User: The target is a putative quinol monooxygenase from Bradyrhizobium: MAKLAIVATIKTVPGKRDEYLKHLRAHRHRCLTGEPGTLSFEILVPREEADTLLLYEVYASDDAFQTHWTGASIQQMRQDAGGLQVSISGVRSDLIE

The starting minibinder is: QSLPDVKFKSKDDQKLFEELYRRAAALVKKGSPASLKEIERLIKKQEELQRKNGVPVVYFFFI

Backbone model:
Amino acid sequence: MAKLAIVATIKTVPGKRDEYLKHLRAHRHRCLTGEPGTLSFEILVPREEADTLLLYEVYASDDAFQTHWTGASIQQMRQDAGGLQVSISGVRSDLIE
Amino acid sequence: QSLPDVKFKSKDDQKLFEELYRRAAALVKKGSPASLKEIERLIKKQEELQRKNGVPVVYFFFI
Repeated sequence: MAKLAIVATIKTVPGKRDEYLKHLRAHRHRCLTGEPGTLSFEILVPREEADTLLLYEVYASDDAFQTHWTGASIQQMRQDAGGLQVSISGVRSDLIE
Repeated sequence: QSLPDVKFKSKDDQKLFEELYRRAAALVKKGSPASLKEIERLIKKQEELQRKNGVPVVYFFFI
């Protein structure tokens, strides 16, 4: 089974991107240090677009993603930043190595 | 909550998809661990509607 990659776009509440990013960086750190199946978690700030963040995440398997989805860090992230997010949408892909 | 920019040929399926999105978004905003199974159920229904309507499958609500 291929590793699971997720490419996602986050729209933040206008003017709240920096505050959201602060929580997102903490969430990334918790995931990378506490979830062995979360292999990569990259945050991208578009150079030309306001109120937007891009994510590139890699999981060892679908089960590793399920662990992340039900884990403590994402619960904390929802509490910390739920009111700062307008939307998130993304696609799931097989990572070809 | 801003509705996703996804367009279906079926108007009825479009309305259902948007309602499923609204319901899931409300549960995610609450952040209750007890809601996780219902959120997953709603996301799966959204996946099924996207496949039924021949559009690319896009997922929401995960970080």

All structures and binding outcomes here are computed predictions, not measurements.

Round 1 takes this binder as the parent sequence. Its L36 rests against target T70, and its F61 grazes target W69, R78 and I88. Is L36E/F61V a good idea or a bad idea for binding?

Expert: A bad idea; predicted binding drops. The variant has no reliable pose, so the effects of adding a charge and removing a ring remain unclear.

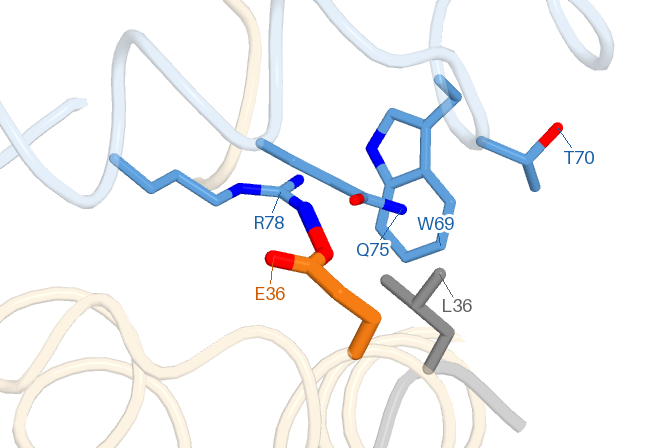
L36E is shown near target W69, T70, Q75 and R78, with the old side chain gray, the new one orange and target residues blue. Each close-up shows one of several predicted models, with close polar atoms joined by dashes; the text follows the consensus of the predictions, so the two can differ.

User: In round 2, binder V57 lightly touches target V91, and binder F61 skims target W69, R78 and I88. Label V57A/F61Y as gain, loss or neutral for binding.

Expert: A predicted loss. Its placement is uncertain, and such faint original contacts don't explain the result.

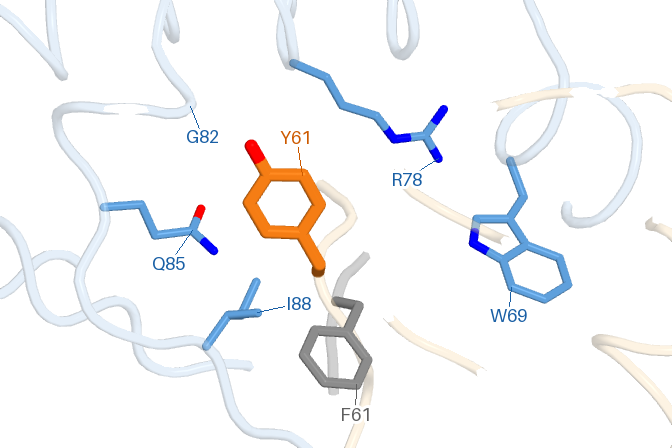
F61Y is shown near target W69, R78 and I88.

User: For round 3, binder Q1 brushes target V86, binder E40 hydrogen-bonds to target Q66 and W69, and binder E40 and I43 both lean on that tryptophan. Does Q1L/E40H/I43H make the binder stickier?

Expert: No, it is predicted to be less sticky. No dependable pose emerges. The histidines may fit poorly around target W69, though no substitution is tested alone.

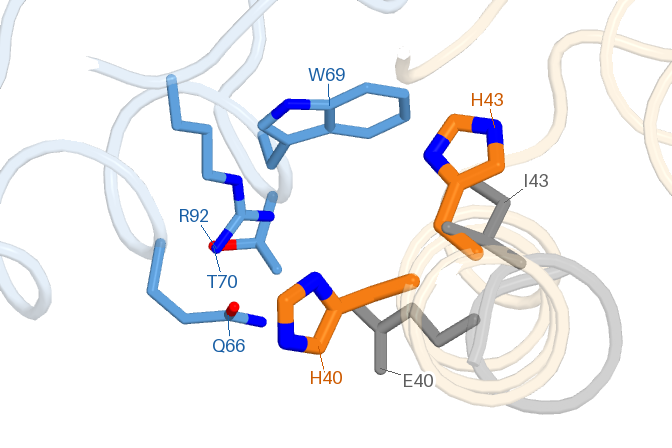
E40H and I43H are shown with target Q66, W69, T70 and R92.

User: Round 4 changes only binder F60, which lies against target S89. Is F60V a gain-of-affinity substitution?

Expert: No, it reduces predicted affinity. The new contacts are uncertain, but valine may be too small to cover the surface the ring covers.

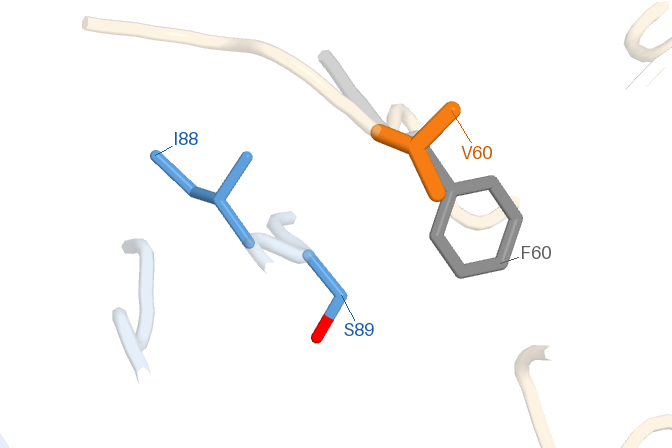
F60V is shown beside target I88 and S89.

User: In round 5, binder Y21 grazes target S87, binder F61 skims target W69, R78 and I88, and binder F62 nestles against target I6, F65, W69 and G90. Does Y21E/F61H/F62N weaken the interaction?

Expert: Yes, the modelled interaction weakens greatly, with no trustworthy pose. Putting polar asparagine into a hydrophobic patch is a plausible cause, although the other substitutions may contribute.

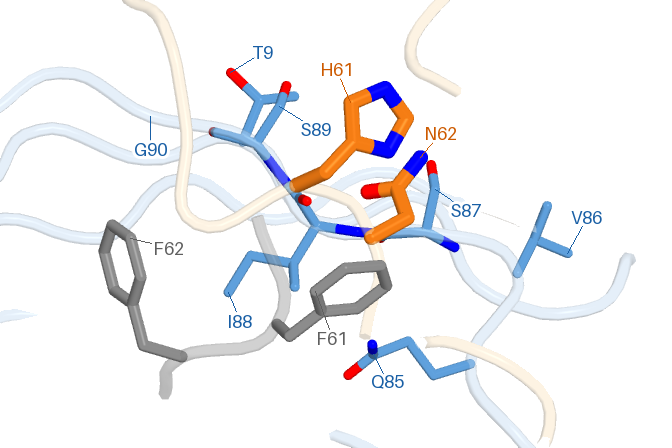
F62N and F61H are laid onto the parent's pose near target V86, S87, I88, S89 and G90.

User: Round 6 concerns the binder's terminal I63. Its backbone hydrogen-bonds to target H27 and H68, and it sits against target H27 and M77. I63N: good idea or bad idea?

Expert: A bad idea; predicted binding drops sharply. The variant cannot be placed reliably. Asparagine offers the same backbone groups, which suggests that the hydrophobic side chain is needed to seat the terminus.

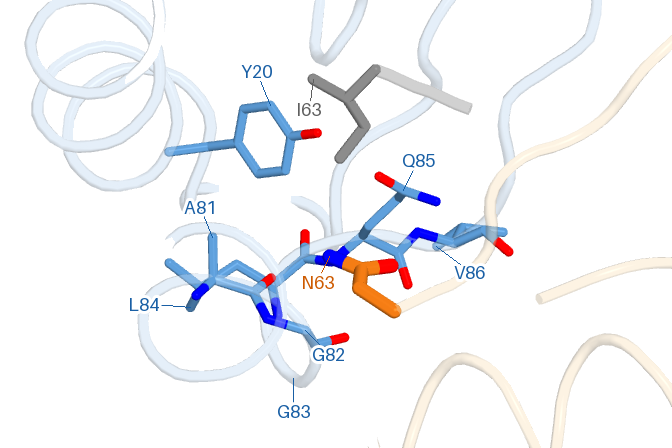
I63N is laid onto the parent's pose near target Y20, G82, Q85 and V86.

User: In round 7, binder Y59 pairs its backbone with target G90 and leans on target R92, while binder F61 brushes target W69, R78 and I88. Is Y59Q/F61D a gain, a loss or neutral?

Expert: A loss, by prediction, and the pose is unresolved. Trading two aromatic rings for polar groups may leave the binder's tail with too little surface to bury.

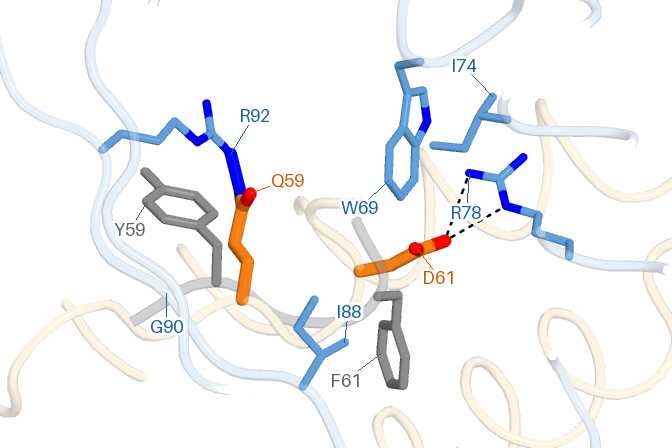
Y59Q and F61D are shown with target W69, R78, I88, G90 and R92.

User: For round 8, binder Y21 just reaches target S87, binder L36 meets target T70, and binder Y59 engages target G90 and R92. Does Y21R/L36V/Y59I make the binder stickier?

Expert: No, it is expected to be less sticky. There is no clear pose to inspect. The smaller side chains at binder positions 36 and 59 might fall short of their partners.

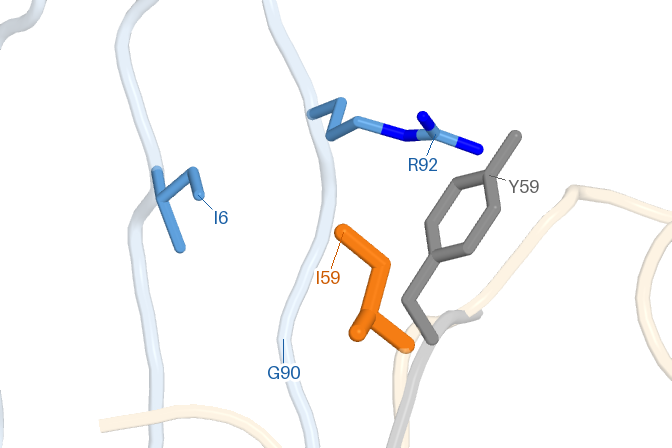
Y59I is shown near target I6, G90 and R92.

User: In round 9, binder I39 presses on target W69, binder F61 makes only glancing contacts, and binder F62 sits against target I6, F65, W69 and G90. Is I39L/F61L/F62Y a gain-of-affinity change?

Expert: No, computed affinity falls, again without a reliable pose. Tyrosine's hydroxyl may be costly to bury in that patch, but its effect can't be separated from those of the leucines.

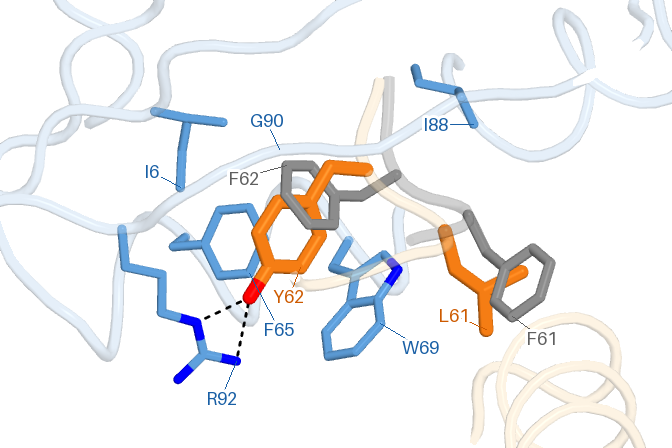
F62Y and F61L are shown with target I6, F65, W69, I88 and G90.

User: Round 10 alters binder V58, which lies along target S89 and G90. Does V58I weaken the interaction?

Expert: No, the predicted interaction is essentially unaffected. Isoleucine still meets target S89, and its extra carbon seems to add little. The starting binder remains the parent sequence.

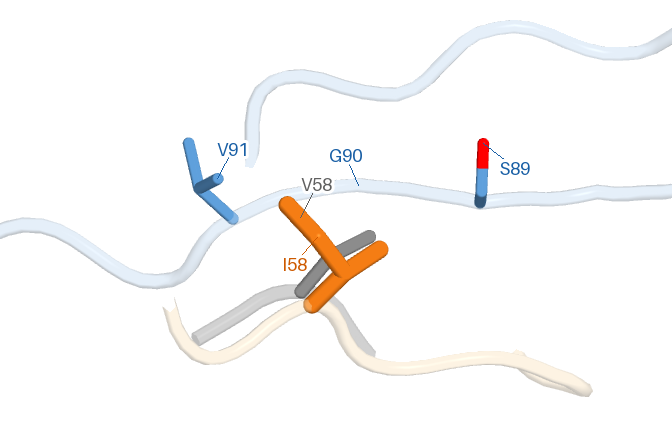
V58I is shown beside target S89, G90 and V91.

User: In round 11, binder I39 contacts target W69, and binder I63 rests on target H27 and M77 with its backbone bonded to target H27 and H68. Is I39V/I63L a good idea or a bad one?

Expert: A good idea; predicted affinity rises, and this becomes the parent sequence. Binder V39 stays on target W69, while binder L63 keeps the backbone bonds and settles against target I74 and I88. Binder V28 and L36 gain contact with target W69, as does binder E40 with target Q66. The new hydrophobic shapes may let the binder seat more closely, though neither substitution can take sole credit.

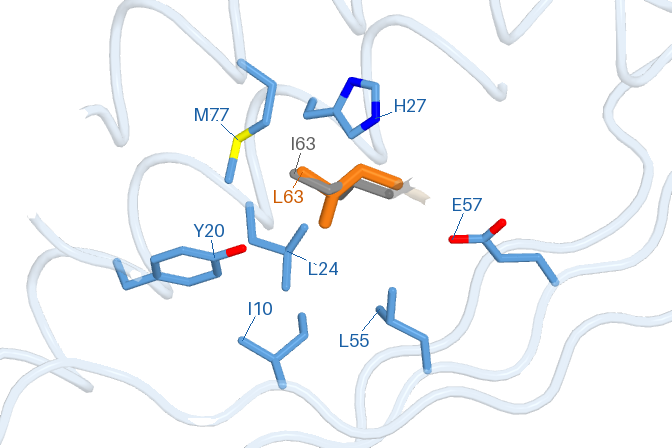
I63L is shown among target I10, Y20, H27, L55 and M77.

User: Entering round 12, binder E40 hydrogen-bonds to target Q66 and forms a salt bridge with target R92. Binder V58 now only grazes target S89 and G90, and binder F62 contacts target I6, A8, I88, S89 and G90. Label E40Q/V58R/F62L as gain, loss or neutral.

Expert: A predicted gain, and all three enter the parent sequence. Binder Q40 gives up the salt bridge but keeps the bond to target Q66 and rests on target W69. Binder R58 hydrogen-bonds to target S89 and lies over target G90, while binder L62 fits against target I6, I88 and G90. Binder F61 swaps packing against target W69 for a backbone hydrogen bond to it. The added bonds may outweigh the lost contacts, but the gain belongs to the set.

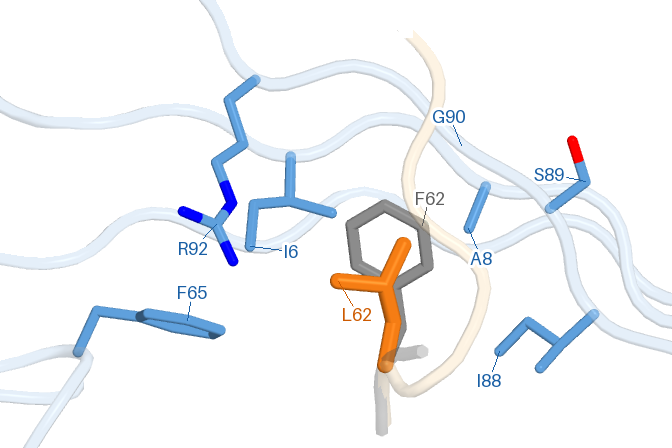
F62L is shown with target I6, A8, F65, I88 and G90.

User: Round 13 changes binder E47, on the second helix, which only just reaches target R92. Does E47Q make the binder stickier?

Expert: No, it is predicted to be far less sticky. Binder Q47 has no lasting target contact, though binder L62 picks up target F65. Contacts alone don't explain so large a drop. The glutamate's negative charge may attract target R92 without close packing, something neutral glutamine cannot reproduce.

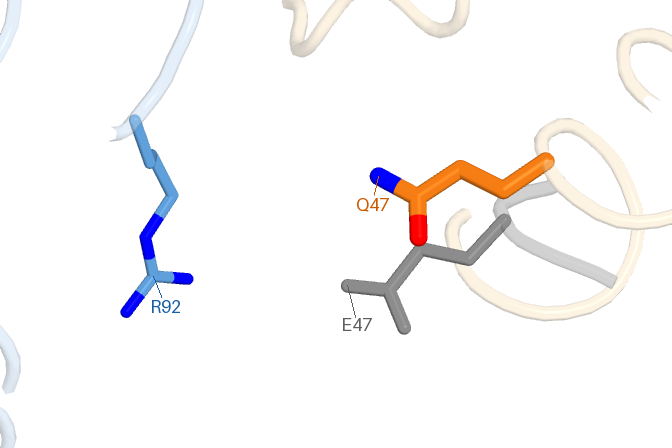
E47Q is shown near target R92.

User: In round 14, binder I43, on the same helix, makes slight contact with target W69. Is I43E a gain-of-affinity substitution?

Expert: Yes, modelled affinity improves, and it joins the parent sequence. Binder E43 forms a salt bridge with target R92, and the backbone of binder F61 gains a hydrogen bond to target R78. An underused hydrophobic side chain apparently gives way to a useful charge pair, consistent with the cost of neutralizing binder E47.

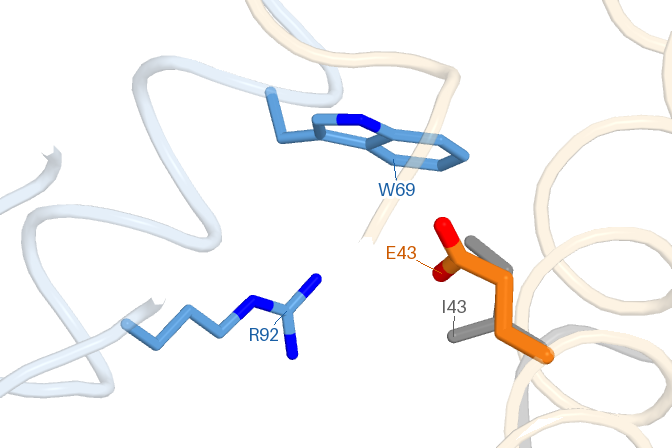
I43E is shown with target W69 and R92.

User: For round 15, binder V28 rests on target R78, binder G31 brushes target Q75, and binder Y59 pairs with the backbone of target G90 while lying against target R92. Does V28Q/G31S/Y59S weaken the interaction?

Expert: Yes, it weakens the predicted interaction. Binder Q28 contacts target W69 and R78, and binder S31 grazes target Q75 and R78. Binder S59 keeps the backbone pairing and hydrogen-bonds to target R92. However, binder F61 loses its backbone bonds to target W69 and R78, and binder L63 trades packing against target I74 for H27. Serine's bond may be a poor replacement for a ring that steadies the tail, though the other substitutions could also matter.

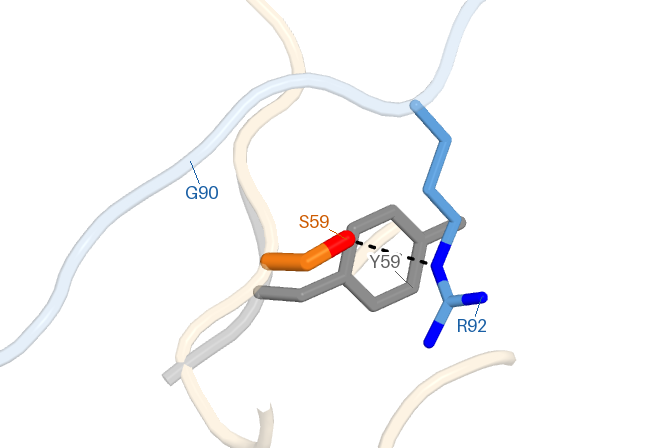
Y59S is shown beside target G90 and R92.

User: In round 16, binder Q1 and S2 hydrogen-bond to the backbones of target G82 and V86, respectively. Binder L63 sits among target I74, M77 and I88, its backbone held by target H27 and H68. Q1L/S2M/L63H: good idea or bad idea?

Expert: A bad idea; computed binding falls steeply. Binder L1 has no stable contact, and binder M2 touches target V86 without the backbone bond. Binder H63 keeps the leucine's contacts and adds hydrogen bonds to target Y20 and Q85, but binder L36 leaves target T70 and binder F61 loses its bond to target R78. Burying a polar ring, loosening the N-terminus, or both could be responsible.

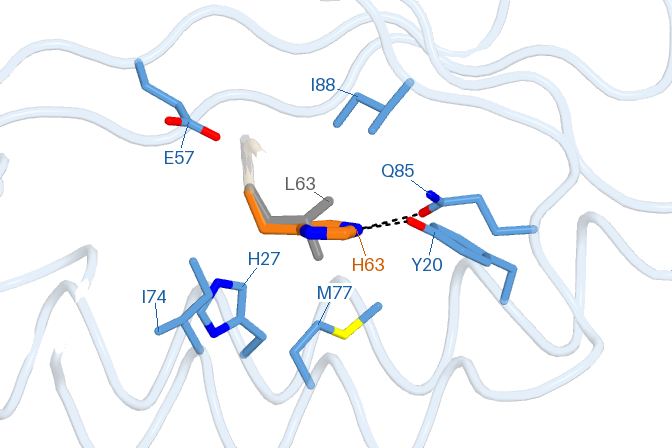
L63H is shown among target Y20, H27, I74, M77, Q85 and I88.

User: In round 17, binder V39 leans on target W69 and binder F60 on target S89. Label V39M/F60H as gain, loss or neutral.

Expert: A large predicted loss. Both new side chains keep those partners, and binder Q1 and V28 gain contacts with target Q85 and W69, respectively. Yet binder L36 parts from target T70, and binder F61 loses its bond to target R78. A longer methionine or a more polar ring may disturb the fit, but the contacts don't account well for the size of the drop.

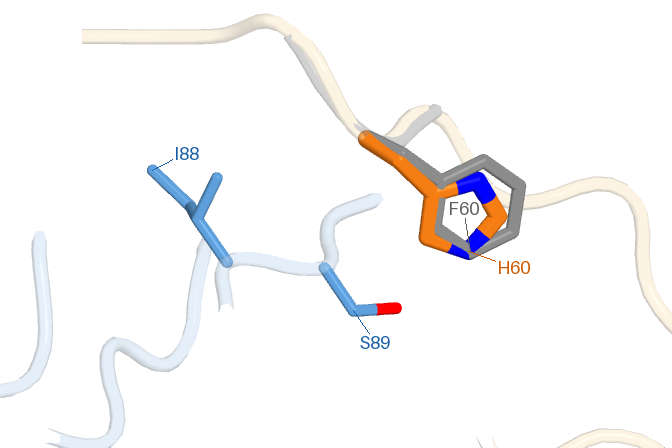
F60H is shown beside target I88 and S89.

User: For round 18, binder S2 pairs its backbone with target V86, binder V55 has no regular partner, and binder L62 contacts target I6, I88 and G90. Does S2N/V55K/L62I make the binder stickier?

Expert: No, it is predicted to be about equally sticky, so the parent sequence stays. Binder N2 only brushes target V86, binder K55 remains unengaged, and binder I62 keeps the leucine's partners while adding target A8. The patch seems to accept either aliphatic shape, although opposing effects could be cancelling.

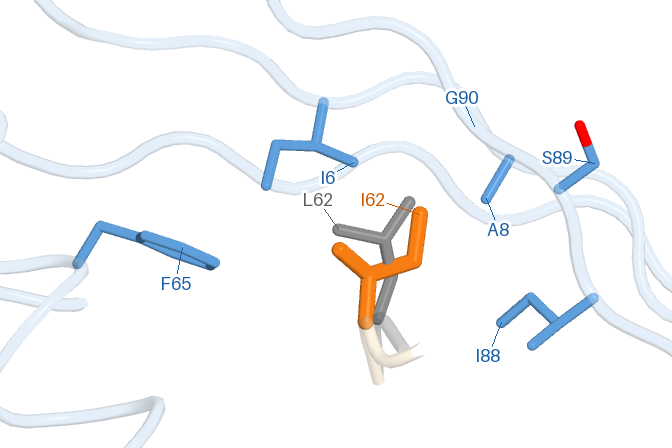
L62I is shown with target I6, A8, I88 and G90.

User: In round 19, binder Q1 bonds to the backbone of target G82, and binder L62 lies against target I6, I88 and G90. Is Q1H/L62Y a gain-of-affinity change?

Expert: No, it reduces expected affinity. Binder H1 loses that bond and merely skims target V86. Binder Y62 contacts target I6, F65, I88, S89 and G90, and both touches and hydrogen-bonds to target R92. Those additions may not repay the cost of accommodating a hydroxyl, or the lost N-terminal bond may matter more.

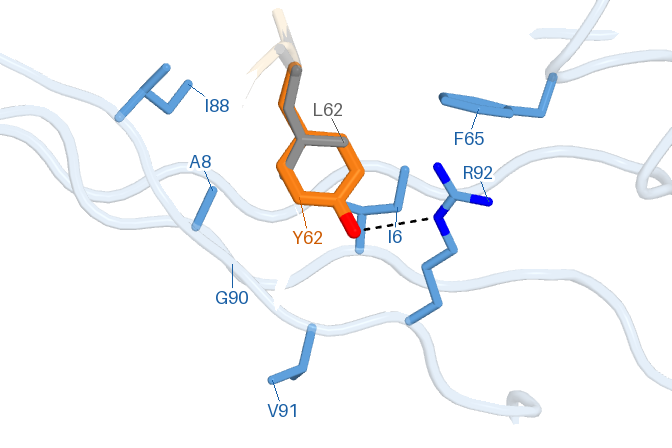
L62Y is shown with target I6, F65, I88, G90 and R92.

User: Which design comes out best overall?

Expert: The parent sequence from round 14, carrying I39V/E40Q/I43E/V58R/F62L/I63L. It is predicted to bind far better than the start, with a confidently modelled interface.

Its sequence is: QSLPDVKFKSKDDQKLFEELYRRAAALVKKGSPASLKEVQRLEKKQEELQRKNGVPVRYFFLL

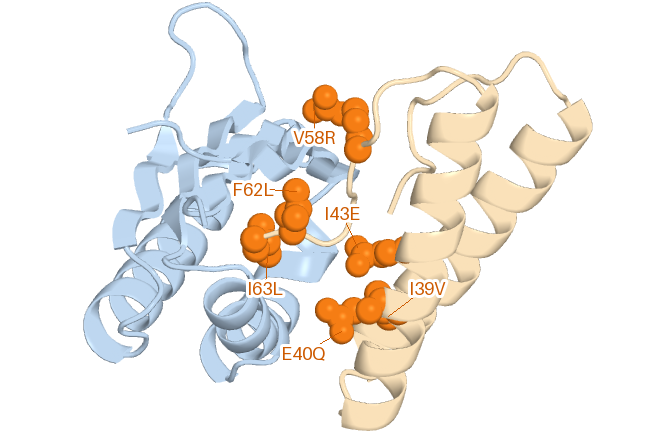
The whole final complex is shown with the target pale blue, the binder pale orange and side chains that differ from the start as orange spheres.

User: What does this target want from a binder?

Expert: The predictions favor a tail that runs along the target strand from I88 to R92 and ends in two hydrophobic side chains. Leucine or isoleucine at binder position 62 suits target I6, I88 and G90. Leucine at binder position 63 suits target I74, M77 and I88, with its backbone bonded to target H27 and H68. Earlier in the tail, the favored binder has R58 hydrogen-bonding to target S89, followed by aromatic Y59, F60 and F61, with backbone bonds to target G90, W69 and R78.

On the binder's second helix, the predictions favor hydrophobic L36 and compact V39 against target W69, polar Q40 beside target Q66, and glutamates at 43 and 47 near target R92. Single substitutions support both charges.

The clearest things to avoid in the binder are asparagine at 63, neutralizing E47 and shrinking F60 to valine, since each alone lowers predicted binding. The predictions also lean against tyrosine or asparagine at 62, histidine at 60 or 63, methionine at 39, and replacing Y59 or F61, though that evidence comes only from combined substitutions.